Biochemist: What are the two sequences?

Structural biologist: The target is large ribosomal subunit protein uL23: MEIIIKPVLTEKMTALTDKQRKVAFIVAKEANKIEIKKAVEAMYGVNVLAVNTQRYQGTAKSRYTKAGVISGRTNSFKKAIVTLAEGDSIDFFSNI

The starting binder is an antibody Fv, numbered sequentially along each chain: VH: EVKLQESGPSLVKPSQTLSLTCSVTGDSKYKYQISWIRQFPGNRLEYMGFVNYDGDTNYNPSLKSRISITRDTSKNQYYLDLNSVTTEDTAVYYCANQKIRYWGQGTTVTVSS VL: DIELTQSPATLSVTPGNSVSISCRASQSVTDSNGRTYLFWYQQKSHESPRLLIKYASYLESGIPSRFSGSGSGTDFTLSINSVETEDLAVYFCQQSLDGTVTFGGGTKLEIK

Predicted structure:
Amino acid sequence: MEIIIKPVLTEKMTALTDKQRKVAFIVAKEANKIEIKKAVEAMYGVNVLAVNTQRYQGTAKSRYTKAGVISGRTNSFKKAIVTLAEGDSIDFFSNI
Amino acid sequence: EVKLQESGPSLVKPSQTLSLTCSVTGDSKYKYQISWIRQFPGNRLEYMGFVNYDGDTNYNPSLKSRISITRDTSKNQYYLDLNSVTTEDTAVYYCANQKIRYWGQGTTVTVSS
Amino acid sequence: DIELTQSPATLSVTPGNSVSISCRASQSVTDSNGRTYLFWYQQKSHESPRLLIKYASYLESGIPSRFSGSGSGTDFTLSINSVETEDLAVYFCQQSLDGTVTFGGGTKLEIK
Repeated sequence: MEIIIKPVLTEKMTALTDKQRKVAFIVAKEANKIEIKKAVEAMYGVNVLAVNTQRYQGTAKSRYTKAGVISGRTNSFKKAIVTLAEGDSIDFFSNI
Repeated sequence: EVKLQESGPSLVKPSQTLSLTCSVTGDSKYKYQISWIRQFPGNRLEYMGFVNYDGDTNYNPSLKSRISITRDTSKNQYYLDLNSVTTEDTAVYYCANQKIRYWGQGTTVTVSS
Repeated sequence: DIELTQSPATLSVTPGNSVSISCRASQSVTDSNGRTYLFWYQQKSHESPRLLIKYASYLESGIPSRFSGSGSGTDFTLSINSVETEDLAVYFCQQSLDGTVTFGGGTKLEIK
């Protein structure tokens, strides 16, 4: 199971990283905070002090298909904001 | 806490392939970046390379023609192969995590005929 | 490759005194964002290396505060204030800026 899906690299999150040692990820919806912490620590070799998660609901929509009506929500996801120990950082553009 | 343990033969003959295993005591659902480092007699450390969490590798250019780092994530095992060894490859071999924060205990390999 | 030169090769000290170990890089180990990729390790006899200092000056969790790191550009120092007998070890600097990791040659600290 892929716990960490991708980093969030928006301008807002870059500023938060610079100020507060916080890094955001899109994570598996079923992942809990302990799993997210351990996955980030394994993947990047950092110490994680805290994990805060938010679940985002997608937009409800329906469409007609040859098999019938399909209803669902677009792009629901879970975001995790991870706080790193002092002196730790993640550089997404470095090999090490 | 994640622990790393090297294993493999302690004696290898010249021209053979040195093969080592790094076993990681974490949950196998986590993907690790694992580096290999060796320490020669006289304490000199040499970084050999790594396998990234996504399986990509990066090798020290001085070893690029002889080295292969692979993994089996379902077993939480990471492998080093070093081809065509000579006595100059005699060293203690370590595996370590991405930030080289946690090191295994090391395994001594002697290359001798 | 960025070469790291450590000095002195061996250092002998009486417990309670302070020491400094130098690491000089052949070129800057600081990236365009100002982050310095210089690390210090301690290796006691029959043990694997242990991380002491991250990014030139940040103390790793669990390391005694008598250890500190300083420096910028190409010149870096590991300082041990009030050396204890347990500090007998070889100390290494390490850089990782250019995608190829290199280590200094090591400094052996002996306790009188």

Biochemist: Where do they meet?

Structural biologist: VH covers the target's Ile3, a helical stretch from Glu35 to Tyr44, and Gly45. VL faces an acidic target loop containing Glu86, Asp88 and Asp91, and both chains reach the target's tail. All structures and binding effects here are computed, not measured.

Biochemist: How does VL R35Q affect affinity?

Structural biologist: Predicted affinity falls sharply. VL Arg35, in CDR-L1, only grazes the target's Gly87 and Ser89, yet the mutant has no reliable pose. Its positive charge may matter beside that acidic loop.

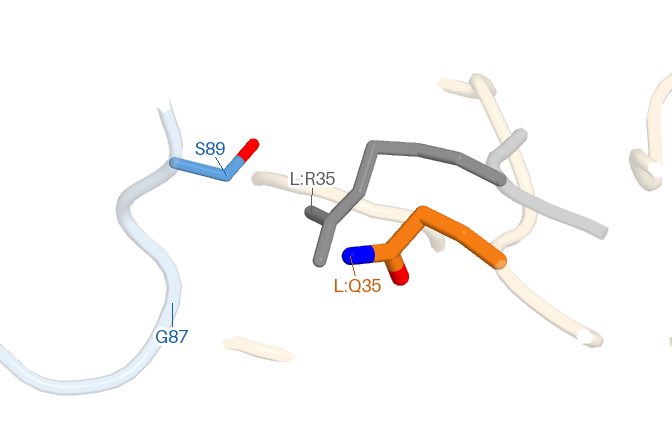
VL R35Q near the target's Gly87 and Ser89, with the old side chain gray, the new one orange and target residues blue. Here and below, any dashes link polar atoms that lie close in one sampled model; the discussion ignores those that don't recur across predictions.

Biochemist: How would you classify VH Y53E?

Structural biologist: Strongly affinity-reducing, by prediction. VH Tyr53, in CDR-H2, lies against the target's Met43 and Tyr44. The mutant cannot be placed confidently, perhaps because a charged glutamate suits those largely nonpolar neighbours poorly.

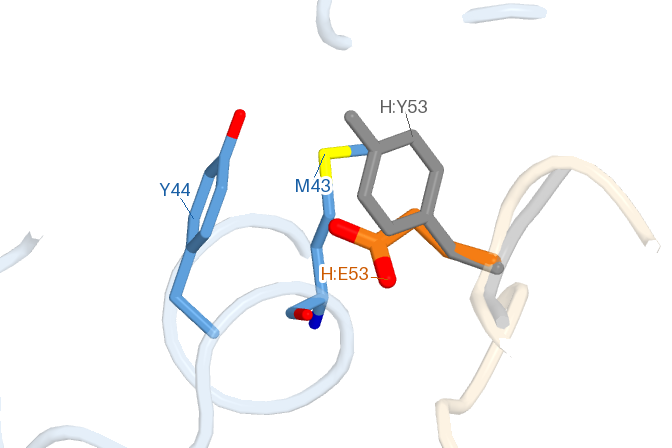
VH Y53E laid onto the earlier pose, beside the target's Met43 and Tyr44.

Biochemist: Tell me plainly, does VH Q98E help or harm?

Structural biologist: It harms predicted binding badly. VH Gln98, in CDR-H3, rests on the target's Tyr44, while the mutant's placement is uncertain. The shape hardly changes, so the new negative charge is the likely problem.

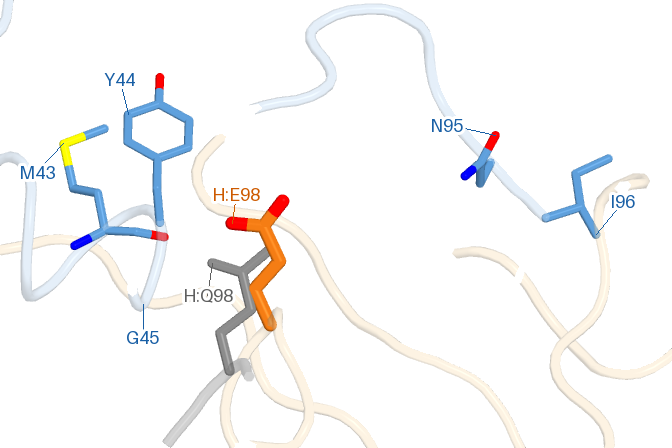
VH Q98E with the target's Met43, Tyr44, Gly45, Asn95 and Ile96.

Biochemist: What is your estimate for VH Y30D?

Structural biologist: It likely impairs binding severely. VH Tyr30, in CDR-H1, spreads across the target's Ile3, Glu35, Lys38 and Ala39. No dependable pose emerges with aspartate, which probably covers too little surface and brings like charge near Glu35.

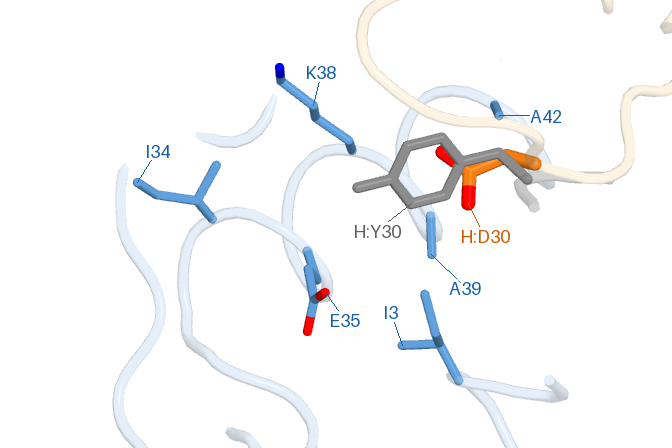
VH Y30D laid onto the earlier pose, near the target's Ile3, Glu35, Lys38 and Ala39.

Biochemist: Evaluate VH K29S.

Structural biologist: Computed affinity drops steeply. VH Lys29, in CDR-H1, leans on the target's Ile3 and forms a salt bridge with Glu35. The mutant has no settled pose; serine presumably lacks both the reach and the charge.

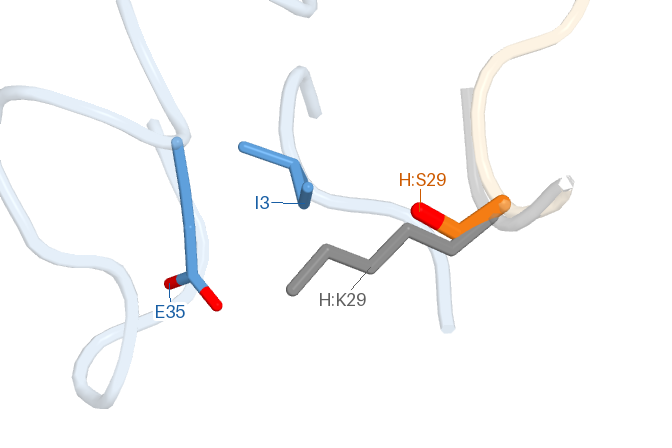
VH K29S laid onto the earlier pose, near the target's Ile3 and Glu35.

Biochemist: Which class does VH K99Y fall into?

Structural biologist: Affinity-reducing, by a wide predicted margin. VH Lys99, in CDR-H3, sits against the target's Gly45. With tyrosine the docking is unresolved. The ring may crowd the site, or the charge may be missed near the acidic loop.

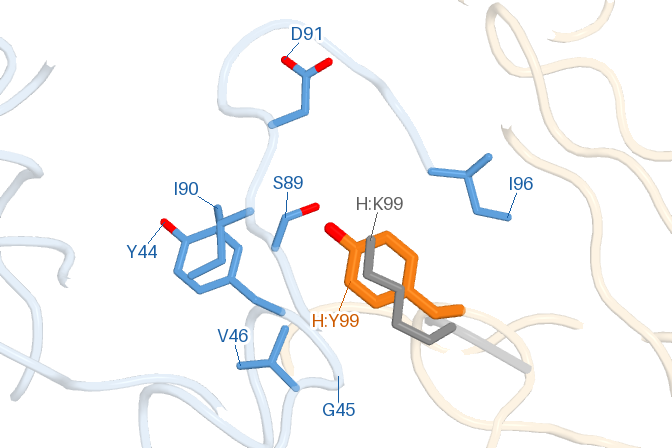
VH K99Y laid onto the earlier pose, near the target's Tyr44, Gly45, Val46 and Asp91.

Biochemist: Does VH Y30Q help or harm?

Structural biologist: It harms modelled binding, though less than aspartate does. The pose is again uncertain. Glutamine avoids the negative charge but probably cannot replace tyrosine's broad contact with the target's Ile3 and helix.

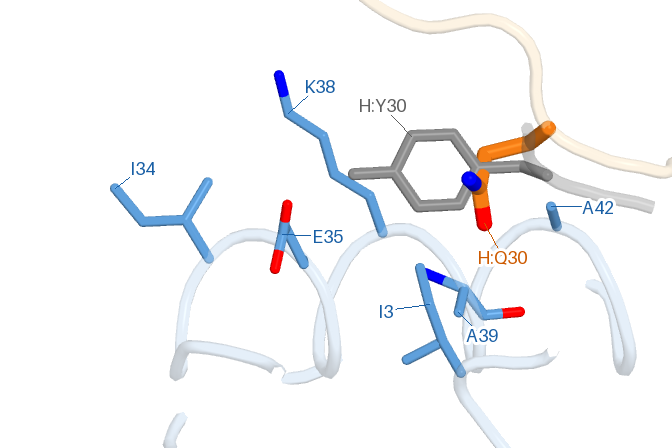
VH Y30Q laid onto the earlier pose, near the target's Ile3, Glu35, Lys38 and Ala39.

Biochemist: Would VH Y53F improve, impair or maintain binding?

Structural biologist: It likely impairs it, though less than glutamate does. Phenylalanine keeps a ring for the target's Met43 and Tyr44, yet gives no trustworthy pose. Both ring and hydroxyl seem to count, although the contacts show no role for the hydroxyl.

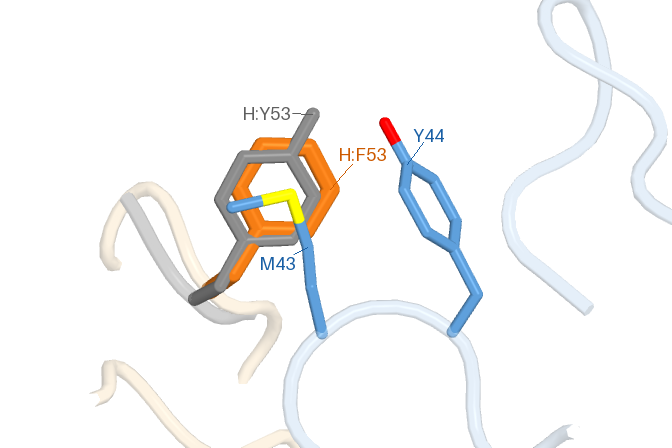
VH Y53F beside the target's Met43 and Tyr44.

Biochemist: What effect does VH N58K have?

Structural biologist: Predicted affinity decreases greatly. VH Asn58, in CDR-H2, just brushes the target's Asn95, and the mutant cannot be positioned reliably. So faint a contact doesn't explain the loss.

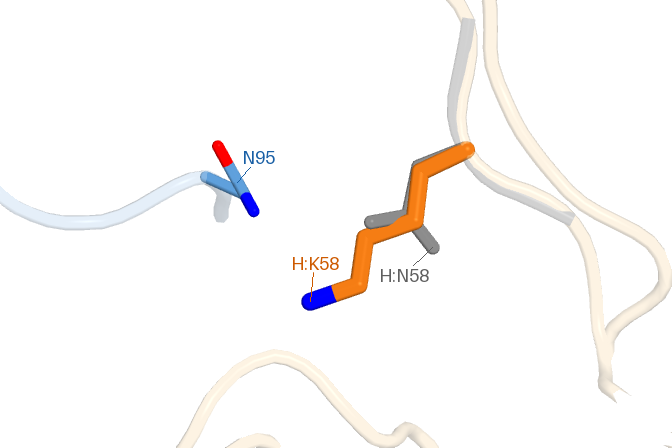
VH N58K laid onto the earlier pose, near the target's Asn95.

Biochemist: Classify VH Y102A.

Structural biologist: Neutral, as modelled. VH Tyr102, in CDR-H3, skims the target's Asn47. Alanine makes no lasting contact, while VL Lys54 gains one with the target's Gly87. The ring seems dispensable, but the starting design remains the running best.

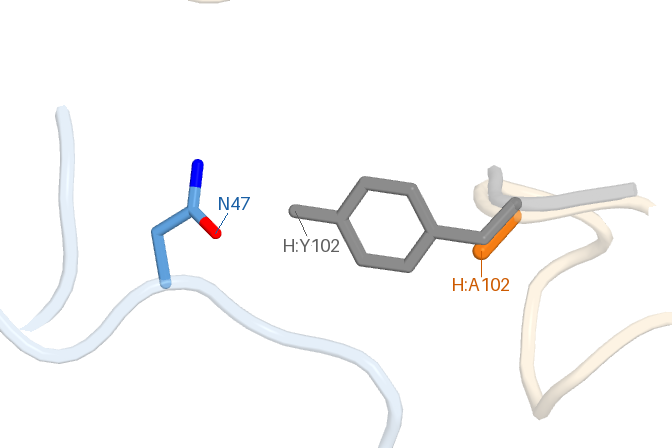
VH Y102A near the target's Asn47.

Biochemist: Is VH Y102F a help or a harm?

Structural biologist: A large predicted harm, with no convincing pose. Alanine also lacks the hydroxyl and is tolerated, so losing that group cannot be the whole reason. The marginal contact with the target's Asn47 leaves this unexplained.

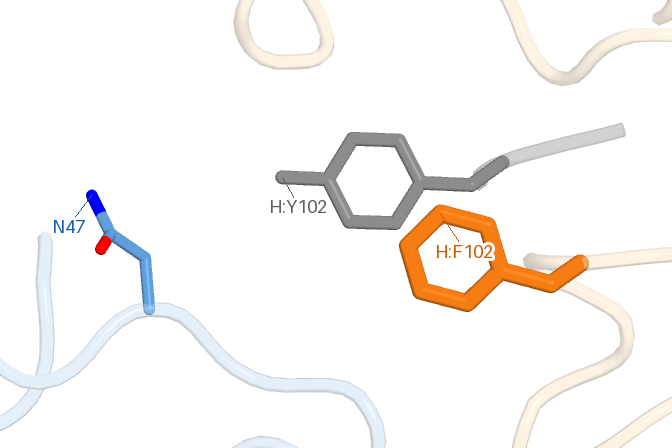
VH Y102F near the target's Asn47.

Biochemist: What do you expect from VH Y30F?

Structural biologist: It likely impairs binding heavily, even more than glutamine, and the pose is indeterminate. A ring alone apparently isn't enough. Tyrosine may suit this mixed patch by offering a flat face to the target's Ile3 and Ala39 and a polar tip near Glu35 and Lys38.

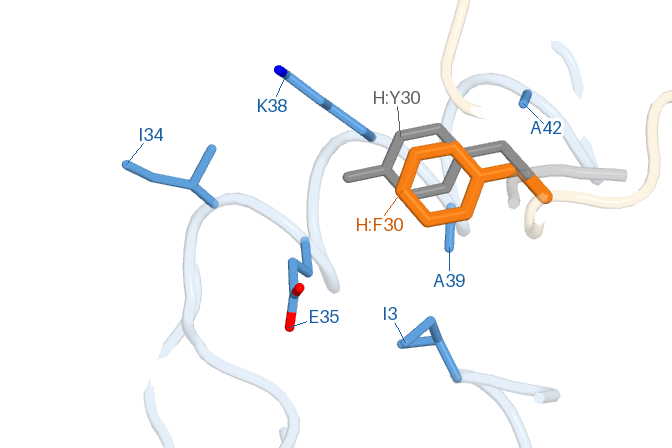
VH Y30F laid onto the earlier pose, near the target's Ile3, Glu35, Lys38 and Ala39.

Biochemist: Evaluate VH Q98N.

Structural biologist: Predicted affinity increases, making this mutant the running best. Where glutamine rests on the target's Tyr44, asparagine hydrogen-bonds to the backbone of Glu41 and lies against Gly45. A shorter, neutral amide seems to fit the helix end better. That apparently outweighs losing VH Tyr47's contact with the target's Ile96 and the hydrogen bonds from VH Arg101 to Gly45 and VL Tyr37 to Asp91.

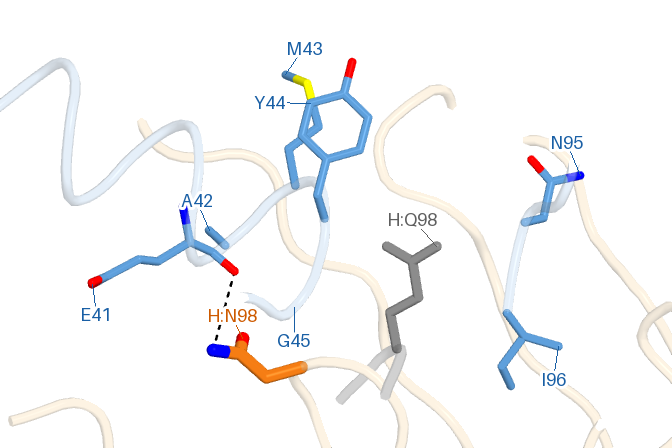
VH Q98N with the target's Glu41, Met43, Tyr44 and Gly45.

Biochemist: On top of that mutation, how would you classify VH Y32W?

Structural biologist: Affinity-enhancing in the prediction, so it joins the running best. In CDR-H1, tryptophan covers the target's Ala42 as tyrosine does. Meanwhile VH Asn98 gains a hydrogen bond to the target's Met43 backbone and contact with Tyr44, and VH Arg101 recovers its bond to Gly45's backbone. The larger ring may seat the neighbouring CDR-H3 more snugly.

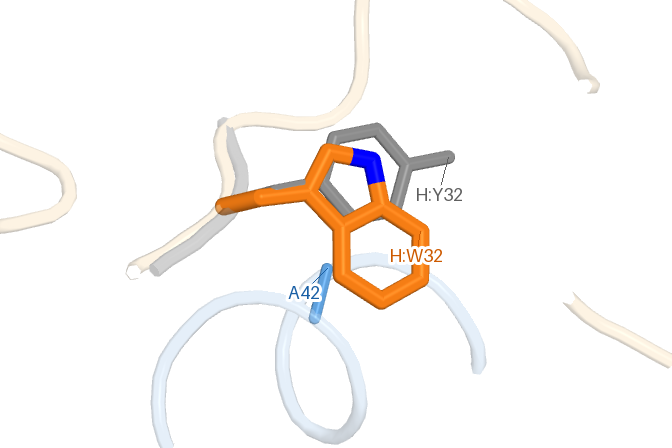
VH Y32W beside the target's Ala42.

Biochemist: With both in place, does VH N97T help or harm?

Structural biologist: It helps predicted binding and is carried forward. Neither residue at this CDR-H3 position touches the target steadily. However, VH Gln33 regains a hydrogen bond to the target's Asn95 backbone, VH Phe50 settles against Asn95, and VL Val101 against Ile96. The effect looks indirect, with the branched threonine perhaps bracing the loop's base.

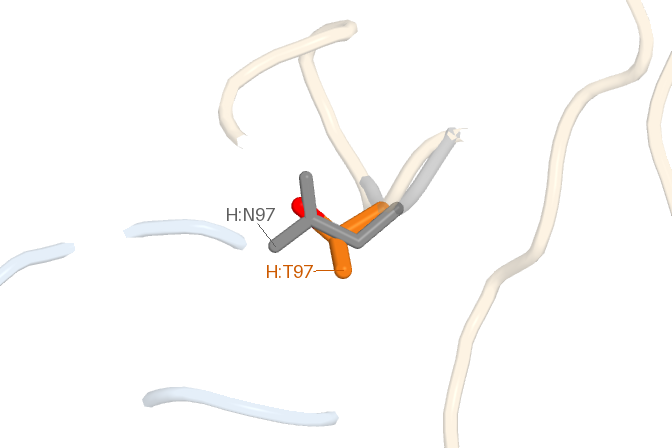
VH N97T, with no target residue close enough to be drawn.

Biochemist: Which design is best overall?

Structural biologist: The one combining VH Q98N, Y32W and N97T. It is predicted to bind far better than the start, with moderate confidence in its interface: VH: EVKLQESGPSLVKPSQTLSLTCSVTGDSKYKWQISWIRQFPGNRLEYMGFVNYDGDTNYNPSLKSRISITRDTSKNQYYLDLNSVTTEDTAVYYCATNKIRYWGQGTTVTVSS VL: DIELTQSPATLSVTPGNSVSISCRASQSVTDSNGRTYLFWYQQKSHESPRLLIKYASYLESGIPSRFSGSGSGTDFTLSINSVETEDLAVYFCQQSLDGTVTFGGGTKLEIK

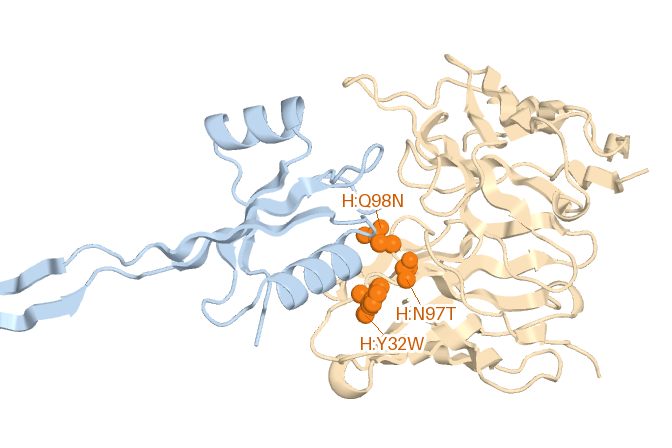
The whole final complex, with the target pale blue, the binder pale orange and the changed side chains as orange spheres.

Biochemist: So what does this target want from a binder?

Structural biologist: Along the target's helix, the predictions favor aromatic cover: tyrosine specifically at VH 30 and 53, and tryptophan at VH 32 over Ala42. They favor a short, neutral amide at VH 98 to bond with the target's backbone, and threonine beside it at VH 97.

Positive side chains meet the target's acids: VH Lys29 pairs with Glu35, VH Lys31 with Glu2, and VH Arg101 and VL Lys54 with Asp88. In the final model, VH Lys99 also hydrogen-bonds to the target's Tyr44 backbone, and VL Arg35 to Gly87's backbone and Ser89. VL Tyr55 and Tyr58 cover the acidic loop, while VH Gln33, VH Phe50 and VL Val101 hold the target's tail.

The predictions argue against acids at VH 30, 53 or 98, phenylalanine at VH 30, 53 or 102, and giving up VH Lys29, VH Lys99 or VL Arg35. Nor is positive charge welcome everywhere, as lysine at VH 58 shows.